Q: The target is the bacterial protein ADP-ribosylation/crystallin J1: MIAPTRLYRPVGEAELALIEAAGWRAFPPRLAEQPIFYPVLNFEYAEQIARDWNSKHEDAGVGYVVEFDLTGDPTGRWPVQIAGGRTHQELWVPAEELDAFNELIDGKIRLSATYREGRMVGKAE

The starting antibody Fv, with heavy chain (HC) and light chain (LC) each numbered sequentially, is: VH: QVQLVQSGGGVVQPGRSLKLSCLASGYSITNYIMNWVKQRPGRGLEWIGRIIVKSGKTHYNQDFKDRFTISRDKSKNTLYLQMNSLRPEDTAVYYCARVNRPWIADWGQGTLVTVSS VL: DIQMTQSPSTLSASVGDRVTITCKASENINDYLSWYQQKPGKAPKLLIYGASSLQTGVPSRFSGSGSGTDFTLTISSLQPDDFATYYCGQTYSVRFTFGQGTKVEVK

In silico complex, binder last:
Amino acid sequence: MIAPTRLYRPVGEAELALIEAAGWRAFPPRLAEQPIFYPVLNFEYAEQIARDWNSKHEDAGVGYVVEFDLTGDPTGRWPVQIAGGRTHQELWVPAEELDAFNELIDGKIRLSATYREGRMVGKAE
Amino acid sequence: QVQLVQSGGGVVQPGRSLKLSCLASGYSITNYIMNWVKQRPGRGLEWIGRIIVKSGKTHYNQDFKDRFTISRDKSKNTLYLQMNSLRPEDTAVYYCARVNRPWIADWGQGTLVTVSS
Amino acid sequence: DIQMTQSPSTLSASVGDRVTITCKASENINDYLSWYQQKPGKAPKLLIYGASSLQTGVPSRFSGSGSGTDFTLTISSLQPDDFATYYCGQTYSVRFTFGQGTKVEVK
Repeated sequence: MIAPTRLYRPVGEAELALIEAAGWRAFPPRLAEQPIFYPVLNFEYAEQIARDWNSKHEDAGVGYVVEFDLTGDPTGRWPVQIAGGRTHQELWVPAEELDAFNELIDGKIRLSATYREGRMVGKAE
Repeated sequence: QVQLVQSGGGVVQPGRSLKLSCLASGYSITNYIMNWVKQRPGRGLEWIGRIIVKSGKTHYNQDFKDRFTISRDKSKNTLYLQMNSLRPEDTAVYYCARVNRPWIADWGQGTLVTVSS
Repeated sequence: DIQMTQSPSTLSASVGDRVTITCKASENINDYLSWYQQKPGKAPKLLIYGASSLQTGVPSRFSGSGSGTDFTLTISSLQPDDFATYYCGQTYSVRFTFGQGTKVEVK
């Protein structure tokens, strides 16, 4: 038995709304010019993006961290990549493989934290 | 293939206005933050401002805020820089650039503007 | 605004030299720092993003390090194609800023 892999994703208001519309069970399809889906391996990296980028640079002024579990080990299919600093670990999931990725999600995608204008304003337990 | 093709430069007299264009291909600008950057001859890069293309919300370097306006036409996939009350120190190459989260990754070829009598 | 200060302003070097350029931010920018190369008459070209990640197609002799306020671009063995001006830039703030540039020229 392999323990589930927990992953995180920083999202803006628009992507969160699409996740909600999908019943919290799937990430939305990628736009044609956005060929890679980037889930991240740790909360702190997702927090940095949601807090420092989404909540400050996106029009809505809000960023979110969502968390979810995958059945099995996804790193055989999508090897861990390091983006920016050495601890910034993410997977690079091609847009055409996102349906297969979504099928591995065990249960629901969950809202973990909310940030506004560079500050945390909510954290789920 | 992402490309940014610029036009609209030239020689103008002080006090006049000029509108620069930046046509994007290979992607829709609607989902991106687009930028203008100034470079005077022999000088460094100076950020003018940016636009969140979907909403039209802008942020500016305060040195340009009163005379320069960034806009776009989403249907033409084109970014604009309106420059008013031009001065000799506005003589520069002007670049448009796309943010590909969270860094400026794609640059246009640059447009020379010369402000001279 | 966040000020970006590069050192040195000009650097004379020979092919094969190890070149180090520094960039200091006036306040914490985490890793929202990029390095650009610019040759005369050309647009800037992205070399390093996220302080230390190499852009696709950039030779491995280029590397970046740092976080917070102090950042370094290193060219491990300078090649003829590397004589150019280098800029750092930050996108941490909604108002982006660049360093003043470092010209790497033939000794």

A: All structures and outcomes here come from a prediction model, and no binding has been measured.

Q: The first trial combines HC P102V and LC Y32T. The proline packs against target W53, while the tyrosine lies against target Q48, D52 and W53 and hydrogen-bonds to the Q48 backbone. What happens?

A: Predicted binding is stronger, making this the current lead. HC V102 keeps the W53 contact, but LC T32 has no steady partner. LC D31 and S53 gain hydrogen bonds to the backbone of target G85 and I82, so the light chain may settle better, though neither swap can be credited alone.

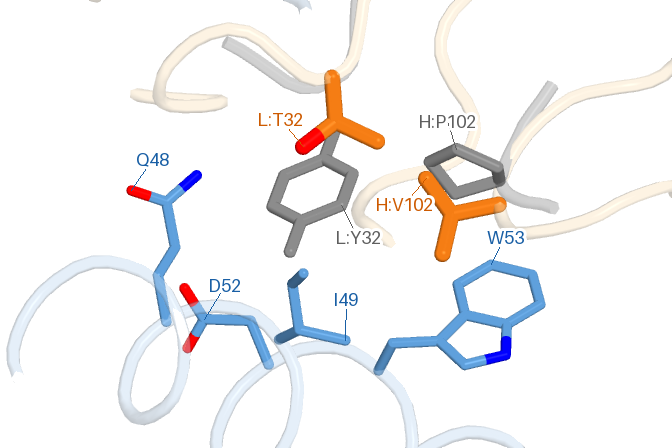
LC Y32T and HC P102V near target Q48, I49, D52 and W53, with old side chains gray, new ones orange and target residues blue. Each close-up shows one of several predicted models, with close polar atoms joined by dashes; the text goes by what most predictions agree on, which may be fewer bonds.

Q: Next come HC Y27F, at a ring resting on target E33, and LC T32F, at that unpartnered threonine. What is the result?

A: Predicted affinity rises, and both swaps join the current lead. HC F27 still rests on E33, while LC F32 covers target Q48, I49, D52 and W53. Filling that helical patch with a hydrophobic ring is the likelier source of the gain.

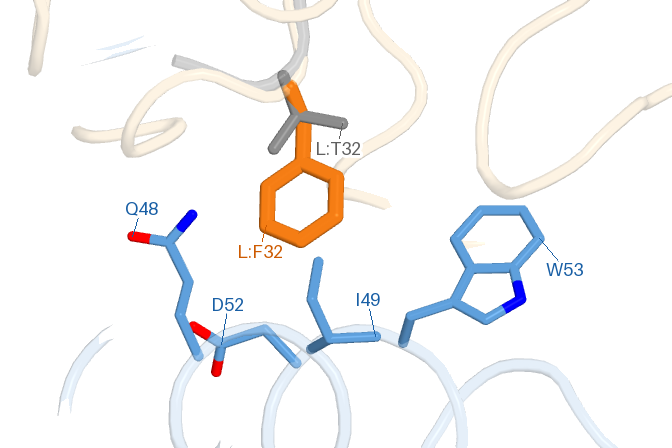
LC T32F beside target Q48, I49, D52 and W53.

Q: What about HC F27Y and LC F32Y, adding a hydroxyl to each of those rings?

A: The pair is predicted to weaken binding, so the phenylalanines stay. HC Y27 keeps its E33 contact. LC Y32 hydrogen-bonds to the target Q48 backbone but loses I49 and W53, suggesting that the polar bond does not repay the lost packing.

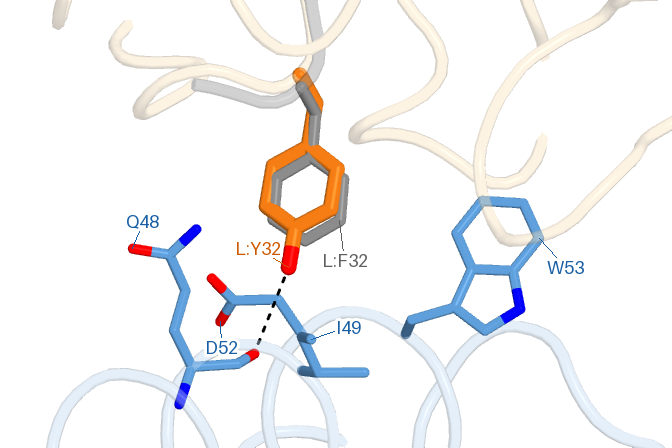
LC F32Y with target Q48, I49, D52 and W53.

Q: HC I52 leans on target D59, and LC S53 hydrogen-bonds to the backbone of target I82 and G84. How do HC I52F and LC S53L fare?

A: Predicted binding is weaker, and the current lead stands. HC F52 still meets D59, while LC L53 trades the hydrogen bonds for packing on target A83. That loop's exposed backbone probably prefers a small polar partner.

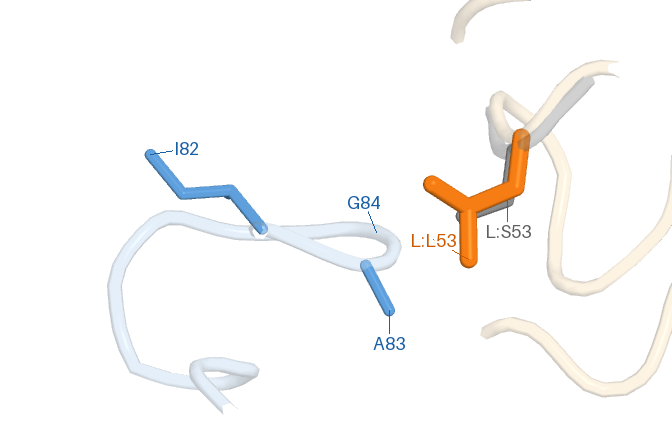
LC S53L at target I82, A83 and G84.

Q: HC S55 hydrogen-bonds to target D59, and LC S93 only grazes target H57. What follows from HC S55D with LC S93G?

A: Predicted affinity falls, so neither is kept. LC G93 remains marginal, but HC D55 loses the hydrogen bond and puts a negative charge beside D59. Repulsion is a plausible cause.

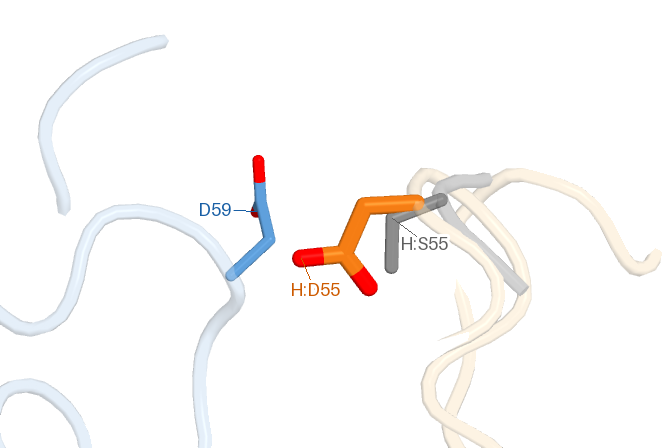
HC S55D next to target D59.

Q: Now LC F32S and LC G50N. The ring covers the helical patch around target W53, and the glycine brushes target G84 and G85. What changes?

A: These swaps are predicted to weaken binding and are dropped. LC S32 hardly reaches target D52, and LC N50 only skims target Y45, Q48 and H88. LC D31 also loses its bonds to Q48 and G85. Neither newcomer seems to replace the ring's packing.

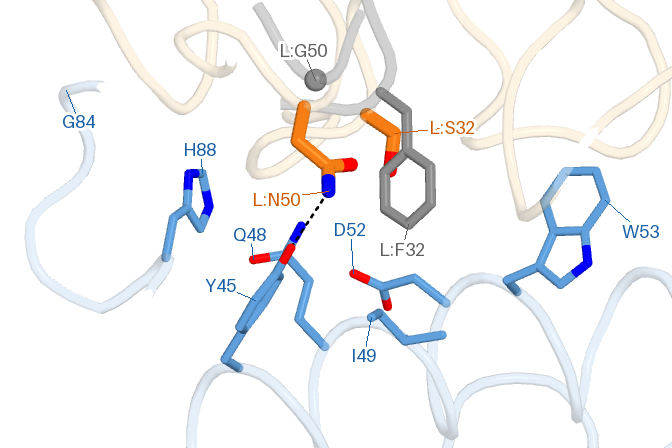
LC F32S and G50N among target Y45, Q48, I49, D52, W53, G84 and H88.

Q: HC R50 hydrogen-bonds to target H57, while HC R101 lies against target Y38 and forms a salt bridge with target E90. What about HC R50Y and HC R101Y?

A: Predicted binding is far weaker, and the current lead is unchanged. The model cannot place the antibody reliably, so there are no new contacts to interpret. Tyrosine cannot form the salt bridge, which may matter, but either swap could be responsible.

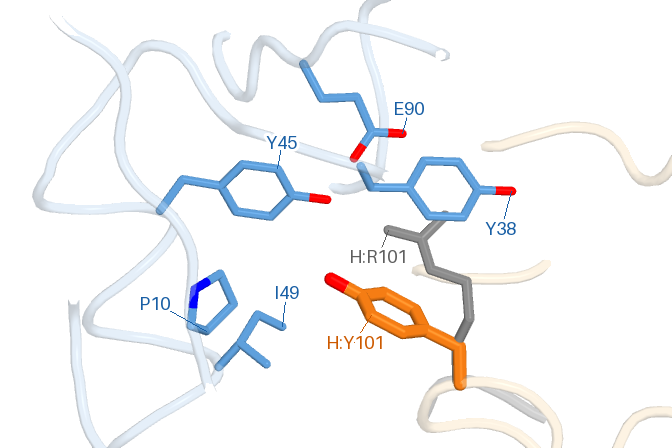
HC R101Y with target P10, Y38, Y45, I49 and E90.

Q: LC N30 touches target Q48 and hydrogen-bonds to target D52, on the same helix that LC F32 covers. How do LC N30S and LC F32A do?

A: Predicted affinity falls, and both are discarded. LC S30 barely reaches Q48 and D52, and LC A32 has no lasting contact. Both side chains appear too short to engage the helix.

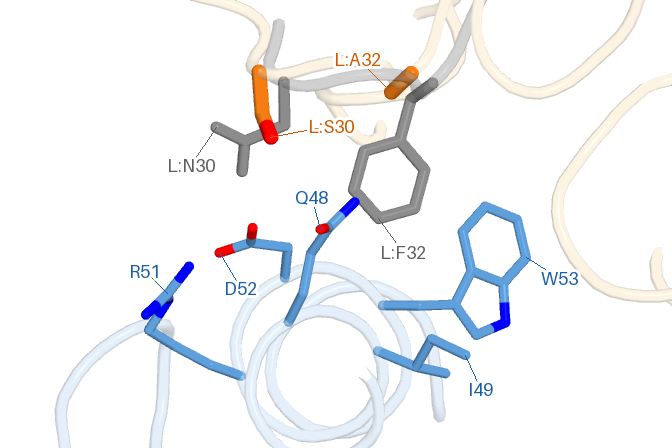
LC F32A and N30S facing target Q48, I49, R51, D52 and W53.

Q: HC V99 packs against target W53, and LC S53 bonds to the backbone of target I82 and G84. What do HC V99P and LC S53V bring?

A: Far weaker predicted binding, so the current lead holds. HC P99 and HC I33 both lose W53, although LC F96 picks it up. LC V53 touches target A83 without hydrogen bonding, as leucine did. Proline may also distort the heavy chain's third binding loop, adding to the cost.

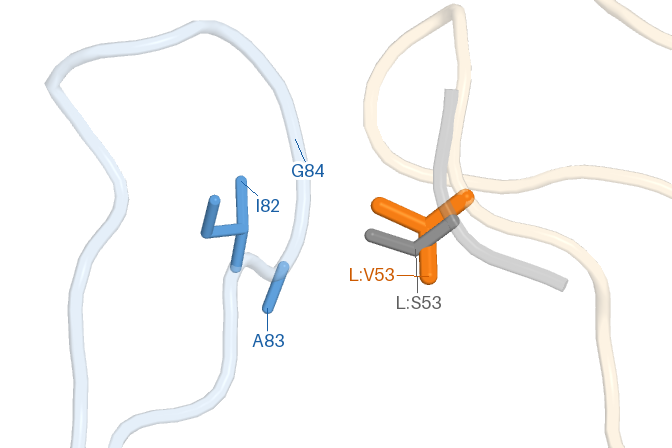
LC S53V against target I82, A83 and G84.

Q: Take HC G26Y, where glycine skims target E33, with HC R50N, where arginine bonds to target H57's side chain and backbone. Does anything shift?

A: Predicted binding is about the same, and the swaps are not adopted. HC Y26 still only skims E33. HC N50 makes no steady contact, while HC N100 gains a hydrogen bond to target Q34. The arginine's bonds may be dispensable, or the new bond may offset their loss.

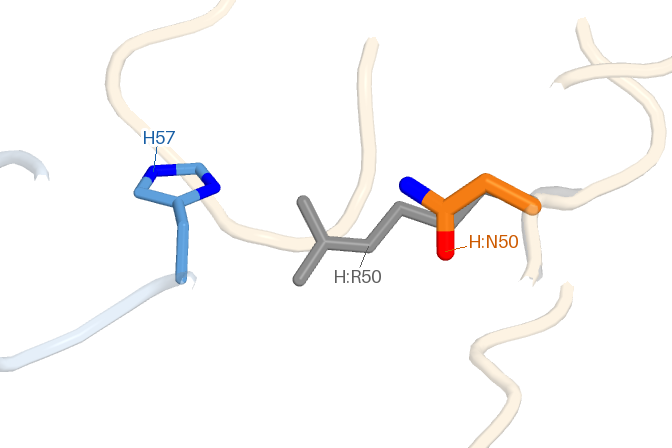
HC R50N near target H57.

Q: HC I52 contacts target D59, and HC V102 contacts target W53. What is the effect of HC I52L and HC V102R?

A: Together they are predicted to strengthen binding, and this becomes the current lead. HC L52 reaches target E58 as well as D59. HC R102 lays its long side chain against target I49 and W53 and hydrogen-bonds to target Y45. The added reach of both plausibly outweighs a few losses, including LC F32's contact with I49.

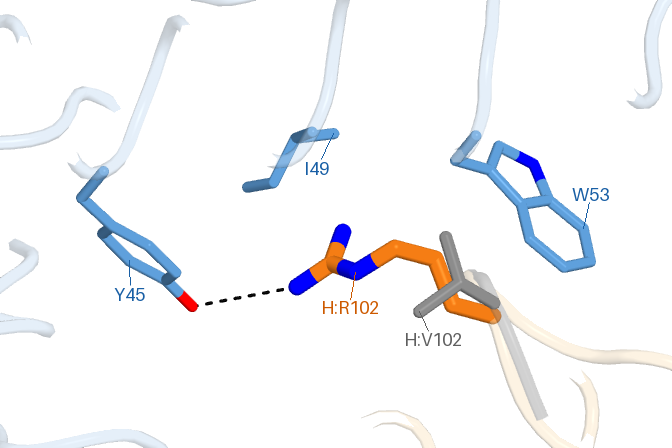
HC V102R alongside target Y45, I49 and W53.

Q: HC Y32 packs on target E33 and hydrogen-bonds to it and to target Q34, while HC R50 still bonds to target H57. And with HC Y32H and HC R50L?

A: Predicted binding is weaker, so neither carries forward. HC H32 only grazes E33, and HC L50 has no stable partner. Since losing the arginine was tolerated in the R50N trial, the tyrosine's lost bonds are the likelier cause.

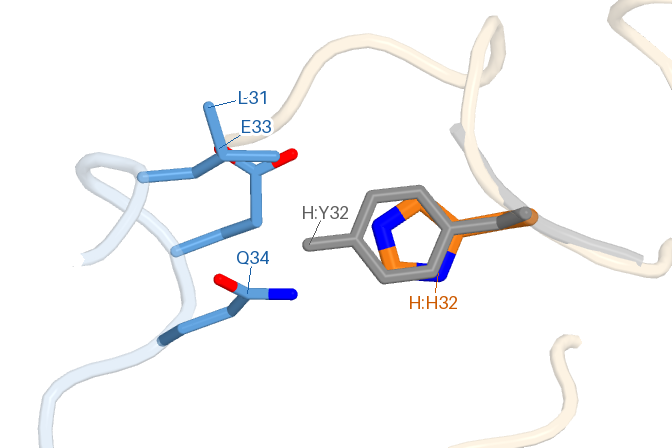
HC Y32H by target L31, E33 and Q34.

Q: HC R101 holds target Y38 and E90, and the backbone of LC T91 hydrogen-bonds to target H57. How about HC R101W with LC T91H?

A: Predicted affinity falls sharply, leaving the current lead in place. HC W101 packs on target R30 and Y38 but forfeits the salt bridge, and LC H91 loses the backbone bond. Both trials replacing HC R101 fare very poorly, which hints that its charge matters, though each includes another swap.

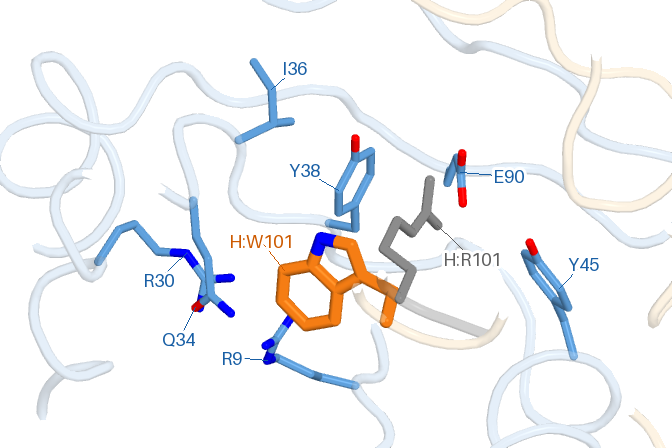
HC R101W amid target R9, R30, Q34, I36, Y38, Y45 and E90.

Q: HC R102 engages target Y45, I49 and W53, and LC D31 hydrogen-bonds to target Q48 and H88. What comes of HC R102M and LC D31N?

A: Predicted affinity is essentially unchanged, and the current lead is retained. HC M102 preserves the packing on I49 and W53. LC N31 now bonds to Y45 and the target A83 backbone and rests on H88. Length may count for more than charge at HC 102, at least when another residue takes over the Y45 bond.

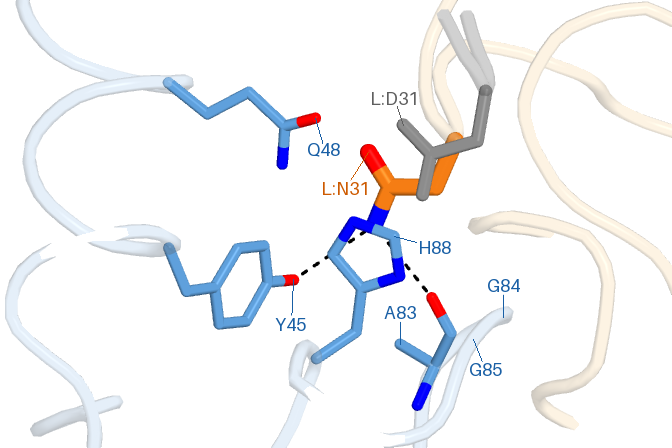
LC D31N with target Y45, Q48, A83, G84, G85 and H88.

Q: HC L52 spans target E58 and D59, and HC R102 reaches target Y45, I49 and W53. What about HC L52F and HC R102S?

A: This combination is predicted to weaken binding and is set aside. HC F52 touches only D59 and HC S102 only W53. The reduced coverage probably costs more than small gains elsewhere return.

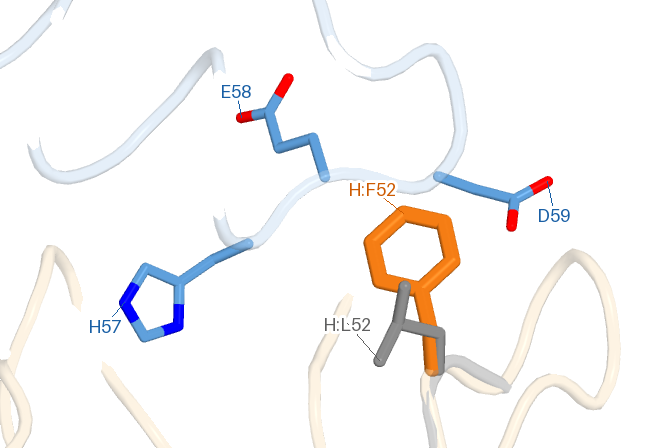
HC L52F beside target H57, E58 and D59.

Q: Which design comes out best overall?

A: The one from the HC I52L and V102R trial. It differs from the start by HC Y27F, I52L and P102R and LC Y32F, and its predicted binding is far stronger, with a confidently modelled interface.

Its sequence is: VH: QVQLVQSGGGVVQPGRSLKLSCLASGFSITNYIMNWVKQRPGRGLEWIGRILVKSGKTHYNQDFKDRFTISRDKSKNTLYLQMNSLRPEDTAVYYCARVNRRWIADWGQGTLVTVSS VL: DIQMTQSPSTLSASVGDRVTITCKASENINDFLSWYQQKPGKAPKLLIYGASSLQTGVPSRFSGSGSGTDFTLTISSLQPDDFATYYCGQTYSVRFTFGQGTKVEVK

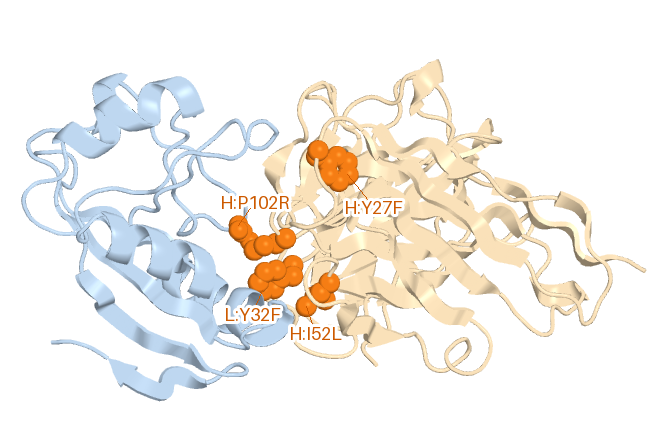
The whole final complex, with the target pale blue, the binder pale orange and side chains that differ from the start as orange spheres.

Q: What does this target want from a binder?

A: The predictions favor hydrophobic cover on the target helix bearing I49 and W53: phenylalanine at LC 32, valine at HC 99, and a long side chain such as arginine or methionine at HC 102. Around that core they favor matched polar partners, with HC R101 for target E90, HC Y32 for target E33 and Q34, HC S55 for target D59, LC N30 for target D52, and LC S53 for the target's I82 and G84 backbone. Leucine suits HC 52, while HC 50 and LC 31 appear to allow some variation.

Because the swaps come in pairs, these preferences are inferences. They argue against aromatics at HC 101 or HC 52, proline at HC 99, an acid facing target D59, hydrophobic residues at LC 53, and shrinking LC F32 or HC R102 to a small side chain.